Mutating a minibinder against a Sphingobacteriaceae mRNA interferase

An isoleucine on a strand, offering a nonpolar surface between a lysine and an arginine, is the landmark of this site on mRNA interferase from Sphingobacteriaceae. The binder is a helical protein of 63 residues.

Target sequence: MIIKKYEIWIADLNPGLGTEPGKIRPVLIVQNDLLHQLNHISTIVCPISSQKRGISELRIAVKESVTNGLKKPSSIVIDQIKAVDLSRLKEKIGVLEEKYEKEIKKAISLILDI

Starting binder: MTPIEREYVELAREYGYNPDNPRMREFALDWVRRALRRRGSDSLESIYEASVAFFESIWDGPD

The predicted pose of the binder on its target:
């Protein structure tokens, strides 16, 4: 399985147990590609939401496009950054356009105090 | 091909996903089967509604 930083994937973020179905969402991969090249069994993602909430430094607005594969105007939810096992990534739908990367880096640095 | 599988293939194409992606397909079918168990119905109408719910839920944001 090949994944790269800033790809957008459909992921299972909360696997169902018993009779509850899992939670499925688009996610942005933010983990350093060095770890992907080393066959690391997990990656780090930010969920993507189409819910209309106030835009903040920790929610980065992204316009849907053929390139990124999003179907609706969306936000990258930086403060919900999390590690997921690679088995939770189901389908690559696109790649985030480079124009957003500065904002994402700034937001991640803010929440990690680096 | 089961009615659940047939519905998934048709809706995946309609929503713009690859119906032949095994990771997505296996996950979607499991999700829909669990939803049908909770409804207590496997009618064609229930299969369609649960399958639509799967694809629509992708874009719902958590809080």
């Amino acid at each position: 399985m090949i994944i790269k930083k800033y790809e957008i994937w459909i992921a299972d973020l909360n696997p169902g147990l018993g009779t509850e179905p899992g939670k499925i969402r688009p996610v942005l991969i933010v983990q350093n590609d060095l770890l992907h090249q080393l066959n690391h069994i997990s990656t780090i993602v930010c969920p993507i939401s189409s819910q209309k909430r106030g835009i903040s430094e920790l929610r980065i607005a992204v316009k849907e496009s053929v390139t990124n594969g999003l179907k609706k105007p969306s936000s990258i939810v930086i403060d919900q950054i999390k590690a997921v096992d690679l088995s939770r990534l189901k389908e690559k739908i696109g790649v985030l356009e480079e124009k957003y990367e500065k904002e994402i880096k700034k937001a991640i640095s803010l929440i990690l105090d680096i | 091909m089961t009615p659940i599988e047939r519905e998934y293939v048709e809706l995946a194409r309609e929503y713009g996903y690859n119906p032949d992606n095994p990771r997505m397909r296996e996950f979607a079918l499991d999700w829909v089967r669990r939803a049908l168990r909770r409804r207590g119905s496997d009618s064609l109408e229930s299969i369609y509604e649960a399958s639509v719910a799967f694809f629509e839920s992708i874009w719902d944001g958590p809080d």

That isoleucine is the target's Ile24, and the binder's second and third helices lie against it. Nothing here is measured in a lab: the structures are predictions, and each effect is judged from the computed interface. Every trial starts from the best design so far, the current lead.

1. S57N changes a serine in binder helix 3 whose backbone hydrogen-bonds to target Arg25. Against the current lead, the variant ties on predicted affinity and is not kept. Asn57 makes the same bond, which probably depends little on the side chain.

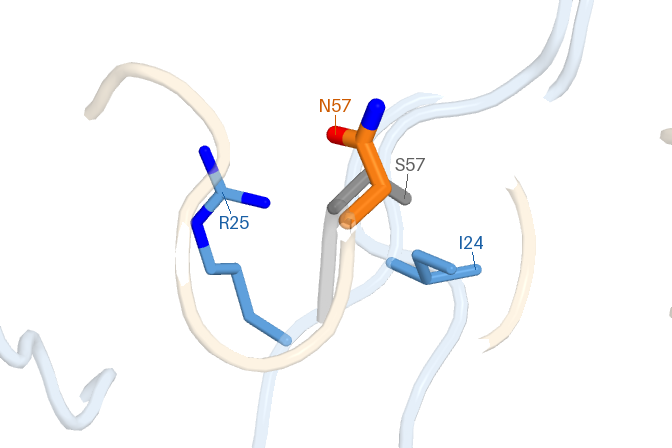
S57N beside target Ile24 and Arg25, with the old side chain gray, the new one orange and target residues blue. Each close-up shows one of several predicted models, with close polar atoms joined by dashes; the text goes by what most predictions agree on, which may be fewer bonds.

2. R38F, D60S and D63P come together. Binder Arg38 contacts target Thr19 and Pro21, Asp60 grazes Ser50 and Gln51, and Asp63 forms salt bridges with Arg53 and Arg59. The prediction: a far worse binder. The variant cannot be placed reliably on the target. Losing the salt bridges is a plausible cause, but no mutation is isolated.

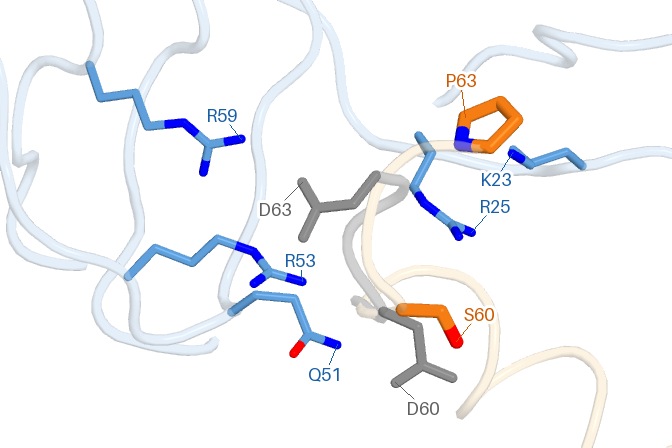
D63P and D60S laid onto the earlier design's pose, near target Lys23, Arg25, Gln51, Arg53 and Arg59.

3. R23K alters a helix 2 arginine that rests against target Met1 and Lys90 and hydrogen-bonds to the backbone of Ser87 and Leu89. With R23K, the binder is predicted to bind less tightly. Of those contacts, lysine keeps only Lys90. The charge is unchanged, so arginine's branched hydrogen-bonding group is probably what matters.

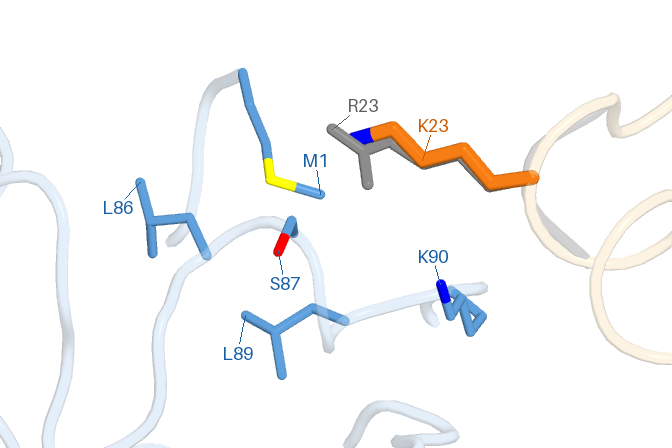
R23K near target Met1, Ser87, Leu89 and Lys90.

4. F27L, A35L and D60N span both contacting helices. Binder Phe27 lies against target Asp12, Ile24 and Lys90, Ala35 has no steady partner, and Asp60 only brushes Ser50 and Gln51. Here is the call: predicted binding is up, and all three carry forward. Leu27 keeps the same partners, Leu35 reaches target Pro21, and Asn60 hydrogen-bonds to target Lys72. Added nonpolar contact and the new bond may both help, though the credit cannot be divided.

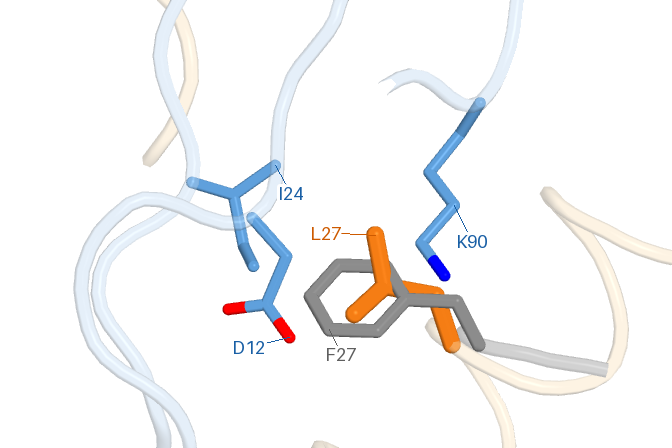
F27L with target Asp12, Ile24 and Lys90.

5. D63L replaces the binder's terminal aspartate, which now hydrogen-bonds to target Lys23 and Ser49 and pairs with Arg59. Against the current lead, the variant loses heavily on computed affinity. Leu63 settles against target Arg25, Pro47, Ser49, Val77 and Gln80, but this packing apparently cannot replace a negative charge in such a basic patch.

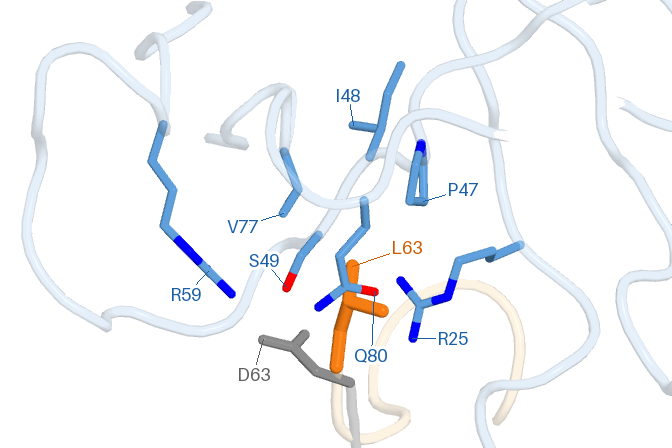
D63L among target Arg25, Pro47, Ser49, Arg59, Val77 and Gln80.

6. W59M and D63N change that same aspartate and a helix 3 tryptophan covering target Pro26, Leu70, Lys71 and Ile93. The modelled result: a worse binder. Met59 keeps the backbone bond to target Ser50 but leans only on Lys71 and Lys72, while Asn63 makes glancing contacts. Reduced nonpolar coverage, the missing salt bridge or both could be responsible.

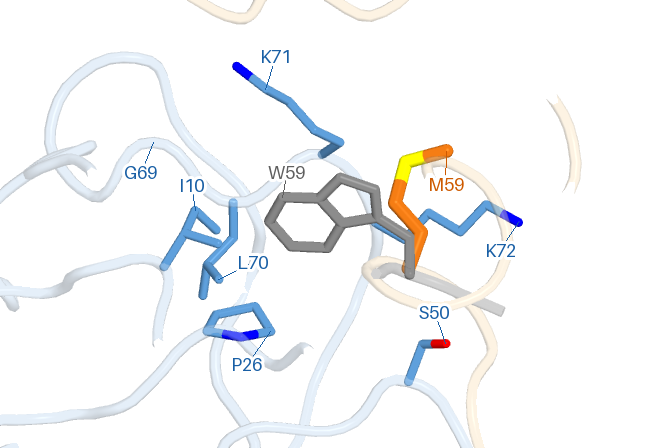
W59M near target Pro26, Ser50, Leu70, Lys71 and Lys72.

7. W31S swaps out a helix 2 tryptophan that lies across target Pro21, Gly22 and Ile24 and hydrogen-bonds to the Gly22 backbone. With W31S, the binder is expected to bind far less tightly. No dependable bound structure emerges. Serine is presumably too small to stand in for a ring that both packs and donates a hydrogen bond.

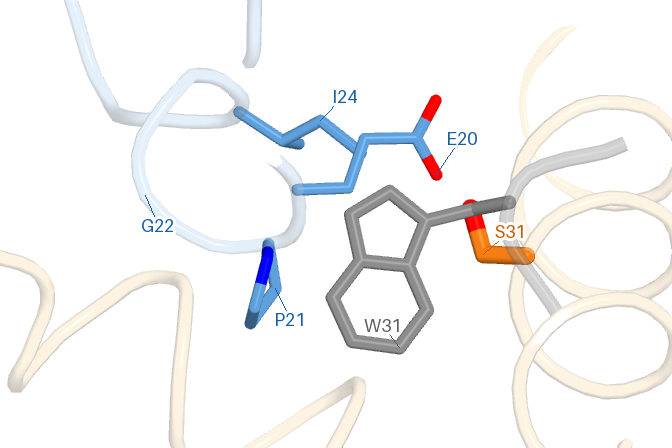
W31S with target Glu20, Pro21, Gly22 and Ile24.

8. F54M changes a helix 3 phenylalanine that only skims target Ile24. The call is that predicted binding is sharply down. The variant's placement is uncertain, and so faint a contact does not explain the loss. The ring may support the binder's own fold.

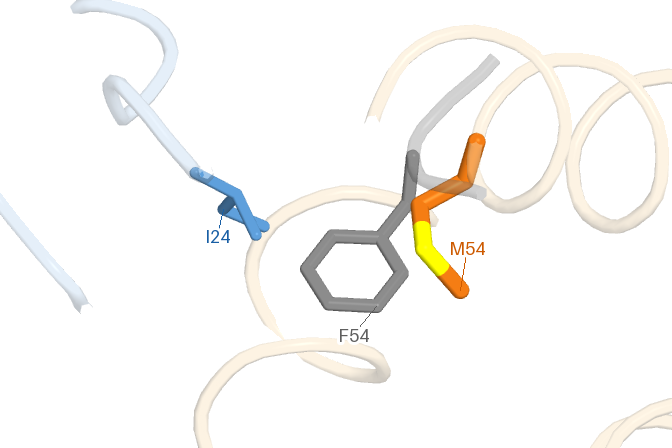
F54M beside target Ile24.

9. N21K replaces a binder loop asparagine that hydrogen-bonds to target Glu91 and the Lys90 backbone. Against the current lead, it loses by a wide margin on predicted affinity. Lys21 touches Glu91 but makes neither bond, and nearby binder Tyr15 and Tyr17 lose contacts. A short, well-placed amide seems to count for more than a charge opposite to the glutamate's.

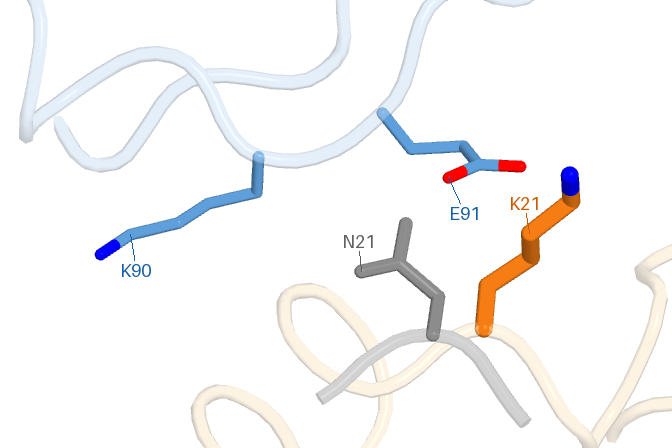
N21K with target Lys90 and Glu91.

10. Y17H alters a binder loop tyrosine resting on target Ile10, Lys71 and Glu91. The computed verdict: a better binder, which becomes the current lead. His17 hydrogen-bonds to Glu91, and binder Met24 regains contact with target Lys90, although binder Asn18 and Asn21 lose their Glu91 bonds. The smaller ring may fit more easily, but this trade of contacts gives no clear explanation.

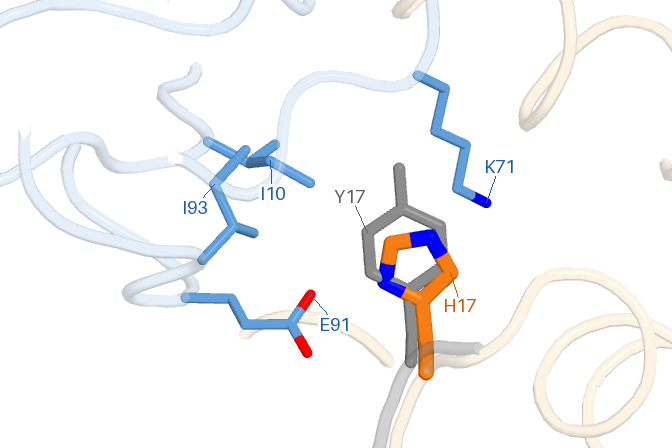
Y17H near target Ile10, Lys71, Glu91 and Ile93.

11. H17I, W31R and I58M change the histidine bonded to target Glu91, the tryptophan over Pro21, Gly22 and Ile24, and a helix 3 isoleucine against Ile10 and Ile24. With these mutations, the binder is modelled to bind much less tightly. Arg31 keeps the Gly22 bond and pairs with target Asp12 but leaves Pro21. Ile17 hardly reaches the target, and Met58 loses Ile10. The combined loss of packing probably outweighs the new salt bridge.

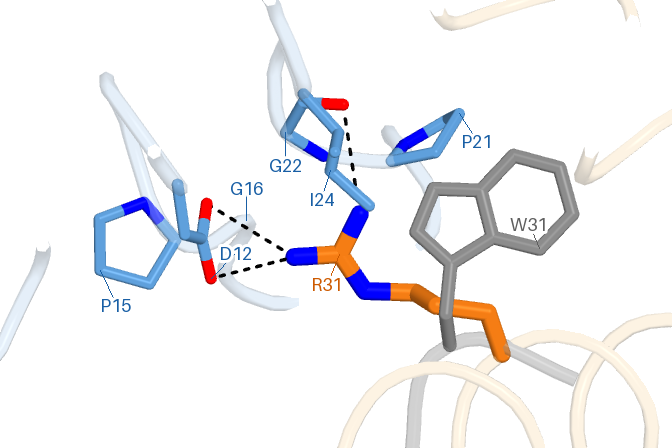
W31R with target Asp12, Pro21, Gly22 and Ile24.

12. H17F and L29V replace the same Glu91-bonded histidine and a helix 2 leucine with no lasting target contact. Here the call is that predicted binding is up, and both join the current lead. Phe17 lies against target Ile10, Glu91 and Ile93, and binder Asn18 and Asn21 recover their Glu91 bonds. Phenylalanine may offer tyrosine's packing without a hydroxyl to accommodate. Val29 stays off the interface, but an indirect contribution cannot be excluded.

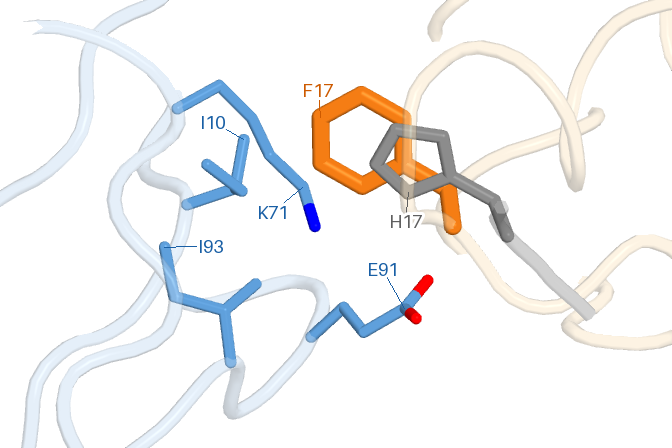
H17F near target Ile10, Lys71, Glu91 and Ile93.

13. R23E, R38K and D63F change three charged binder residues. Arg23 bonds to the target backbone at Ser87 and Leu89, Arg38 pairs with Glu20, and Asp63 pairs with Arg53 and Arg59. Against the current lead, the variant loses badly on modelled affinity. Lys38 preserves its salt bridge, but Glu23 scarcely meets the target, and Phe63 moves onto target Leu13, Lys23 and Pro47. Positions 23 and 63 are therefore the likelier causes.

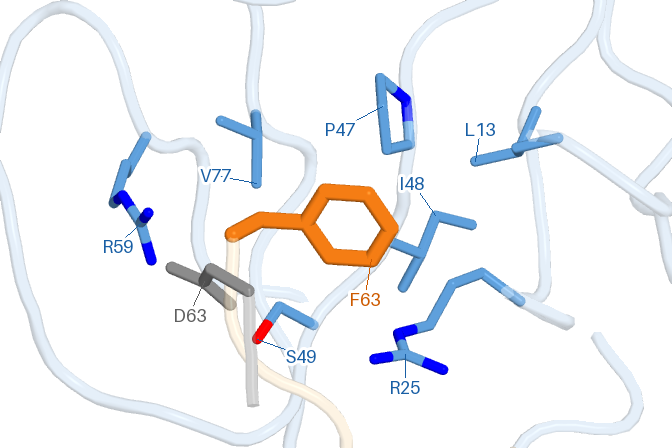
D63F among target Leu13, Arg25, Pro47, Ser49 and Arg59.

14. M24Y and L27R alter neighbours on helix 2. Met24 touches target Ile10, Lys90 and Glu91, while Leu27 touches Asp12, Ile24 and Lys90. The prediction for the pair: a much worse binder. There is no trustworthy complex to inspect. Tyrosine might crowd the interface, and arginine might sit poorly between target Ile24 and Lys90.

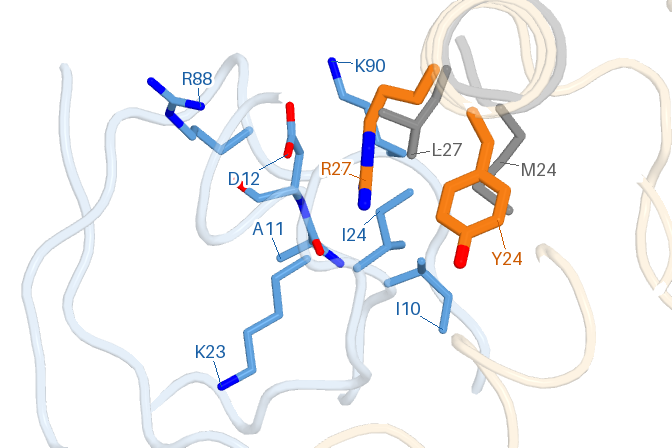
M24Y and L27R laid onto the earlier design's pose, near target Ile10, Asp12, Ile24 and Lys90.

15. D63F alone replaces the aspartate that hydrogen-bonds to target Ser49 and pairs with Arg53 and Arg59. With D63F, the binder is predicted to bind far less tightly. The ring contacts target Leu13, Arg25, Pro47 and Gln80, and its backbone bonds to Arg59. As with leucine, nonpolar contact seems a poor substitute for the charge.

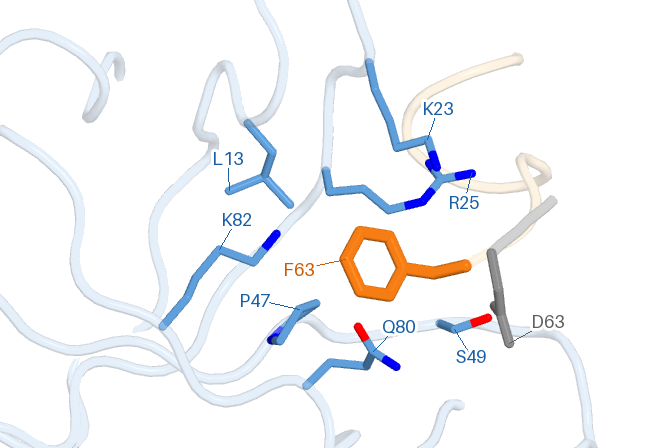
D63F with target Leu13, Arg25, Pro47, Ser49 and Gln80.

16. N18D changes a binder loop asparagine whose backbone hydrogen-bonds to target Glu91. The call is that computed binding is about flat, so the current lead stays. Asp18 keeps the bond, suggesting that the main chain does the work here.

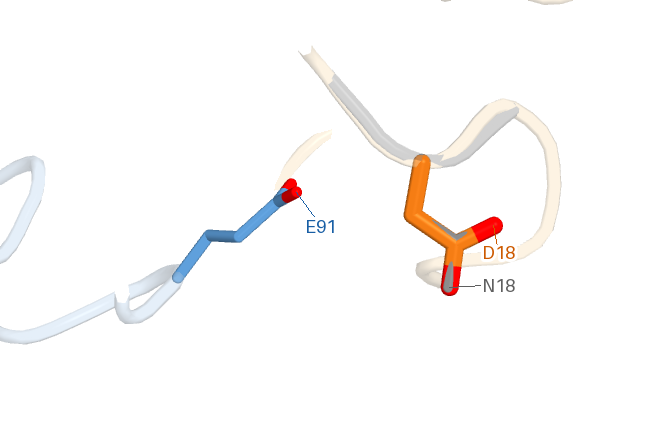
N18D beside target Glu91.

The best design is the one from trial 12. It carries Y17F, F27L, L29V, A35L and D60N, and is predicted to bind far better than the start.

Final binder: MTPIEREYVELAREYGFNPDNPRMRELAVDWVRRLLRRRGSDSLESIYEASVAFFESIWNGPD

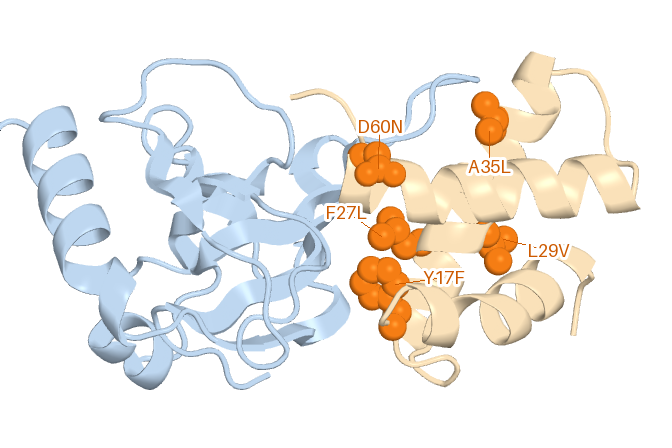
The final complex, with the target pale blue, the binder pale orange and side chains that differ from the start as orange spheres.

The predictions favor nonpolar cover over target Ile10, Pro21, Ile24 and Ile93, supplied by binder Phe17, Met24, Leu27, Trp31, Leu35, Ile58 and Trp59. Among these, the case for tryptophan at 31 is clearest, and position 17 seems to prefer a ring smaller than tyrosine's. The others change only in combinations. Binder Phe54 also looks worth keeping despite its modest contact.

Around that patch, the predictions favor specific polar side chains on the binder: asparagine at 21 for target Lys90 and Glu91, arginine at 23 for the backbone of Ser87 and Leu89, and aspartate at 63 for Arg53 and Arg59. Positions 18 and 57 bond through their backbones and tolerate the substitutions tried. The changes to avoid are shrinking Trp31, putting lysine at 21 or 23, and trading the terminal aspartate for a hydrophobic side chain.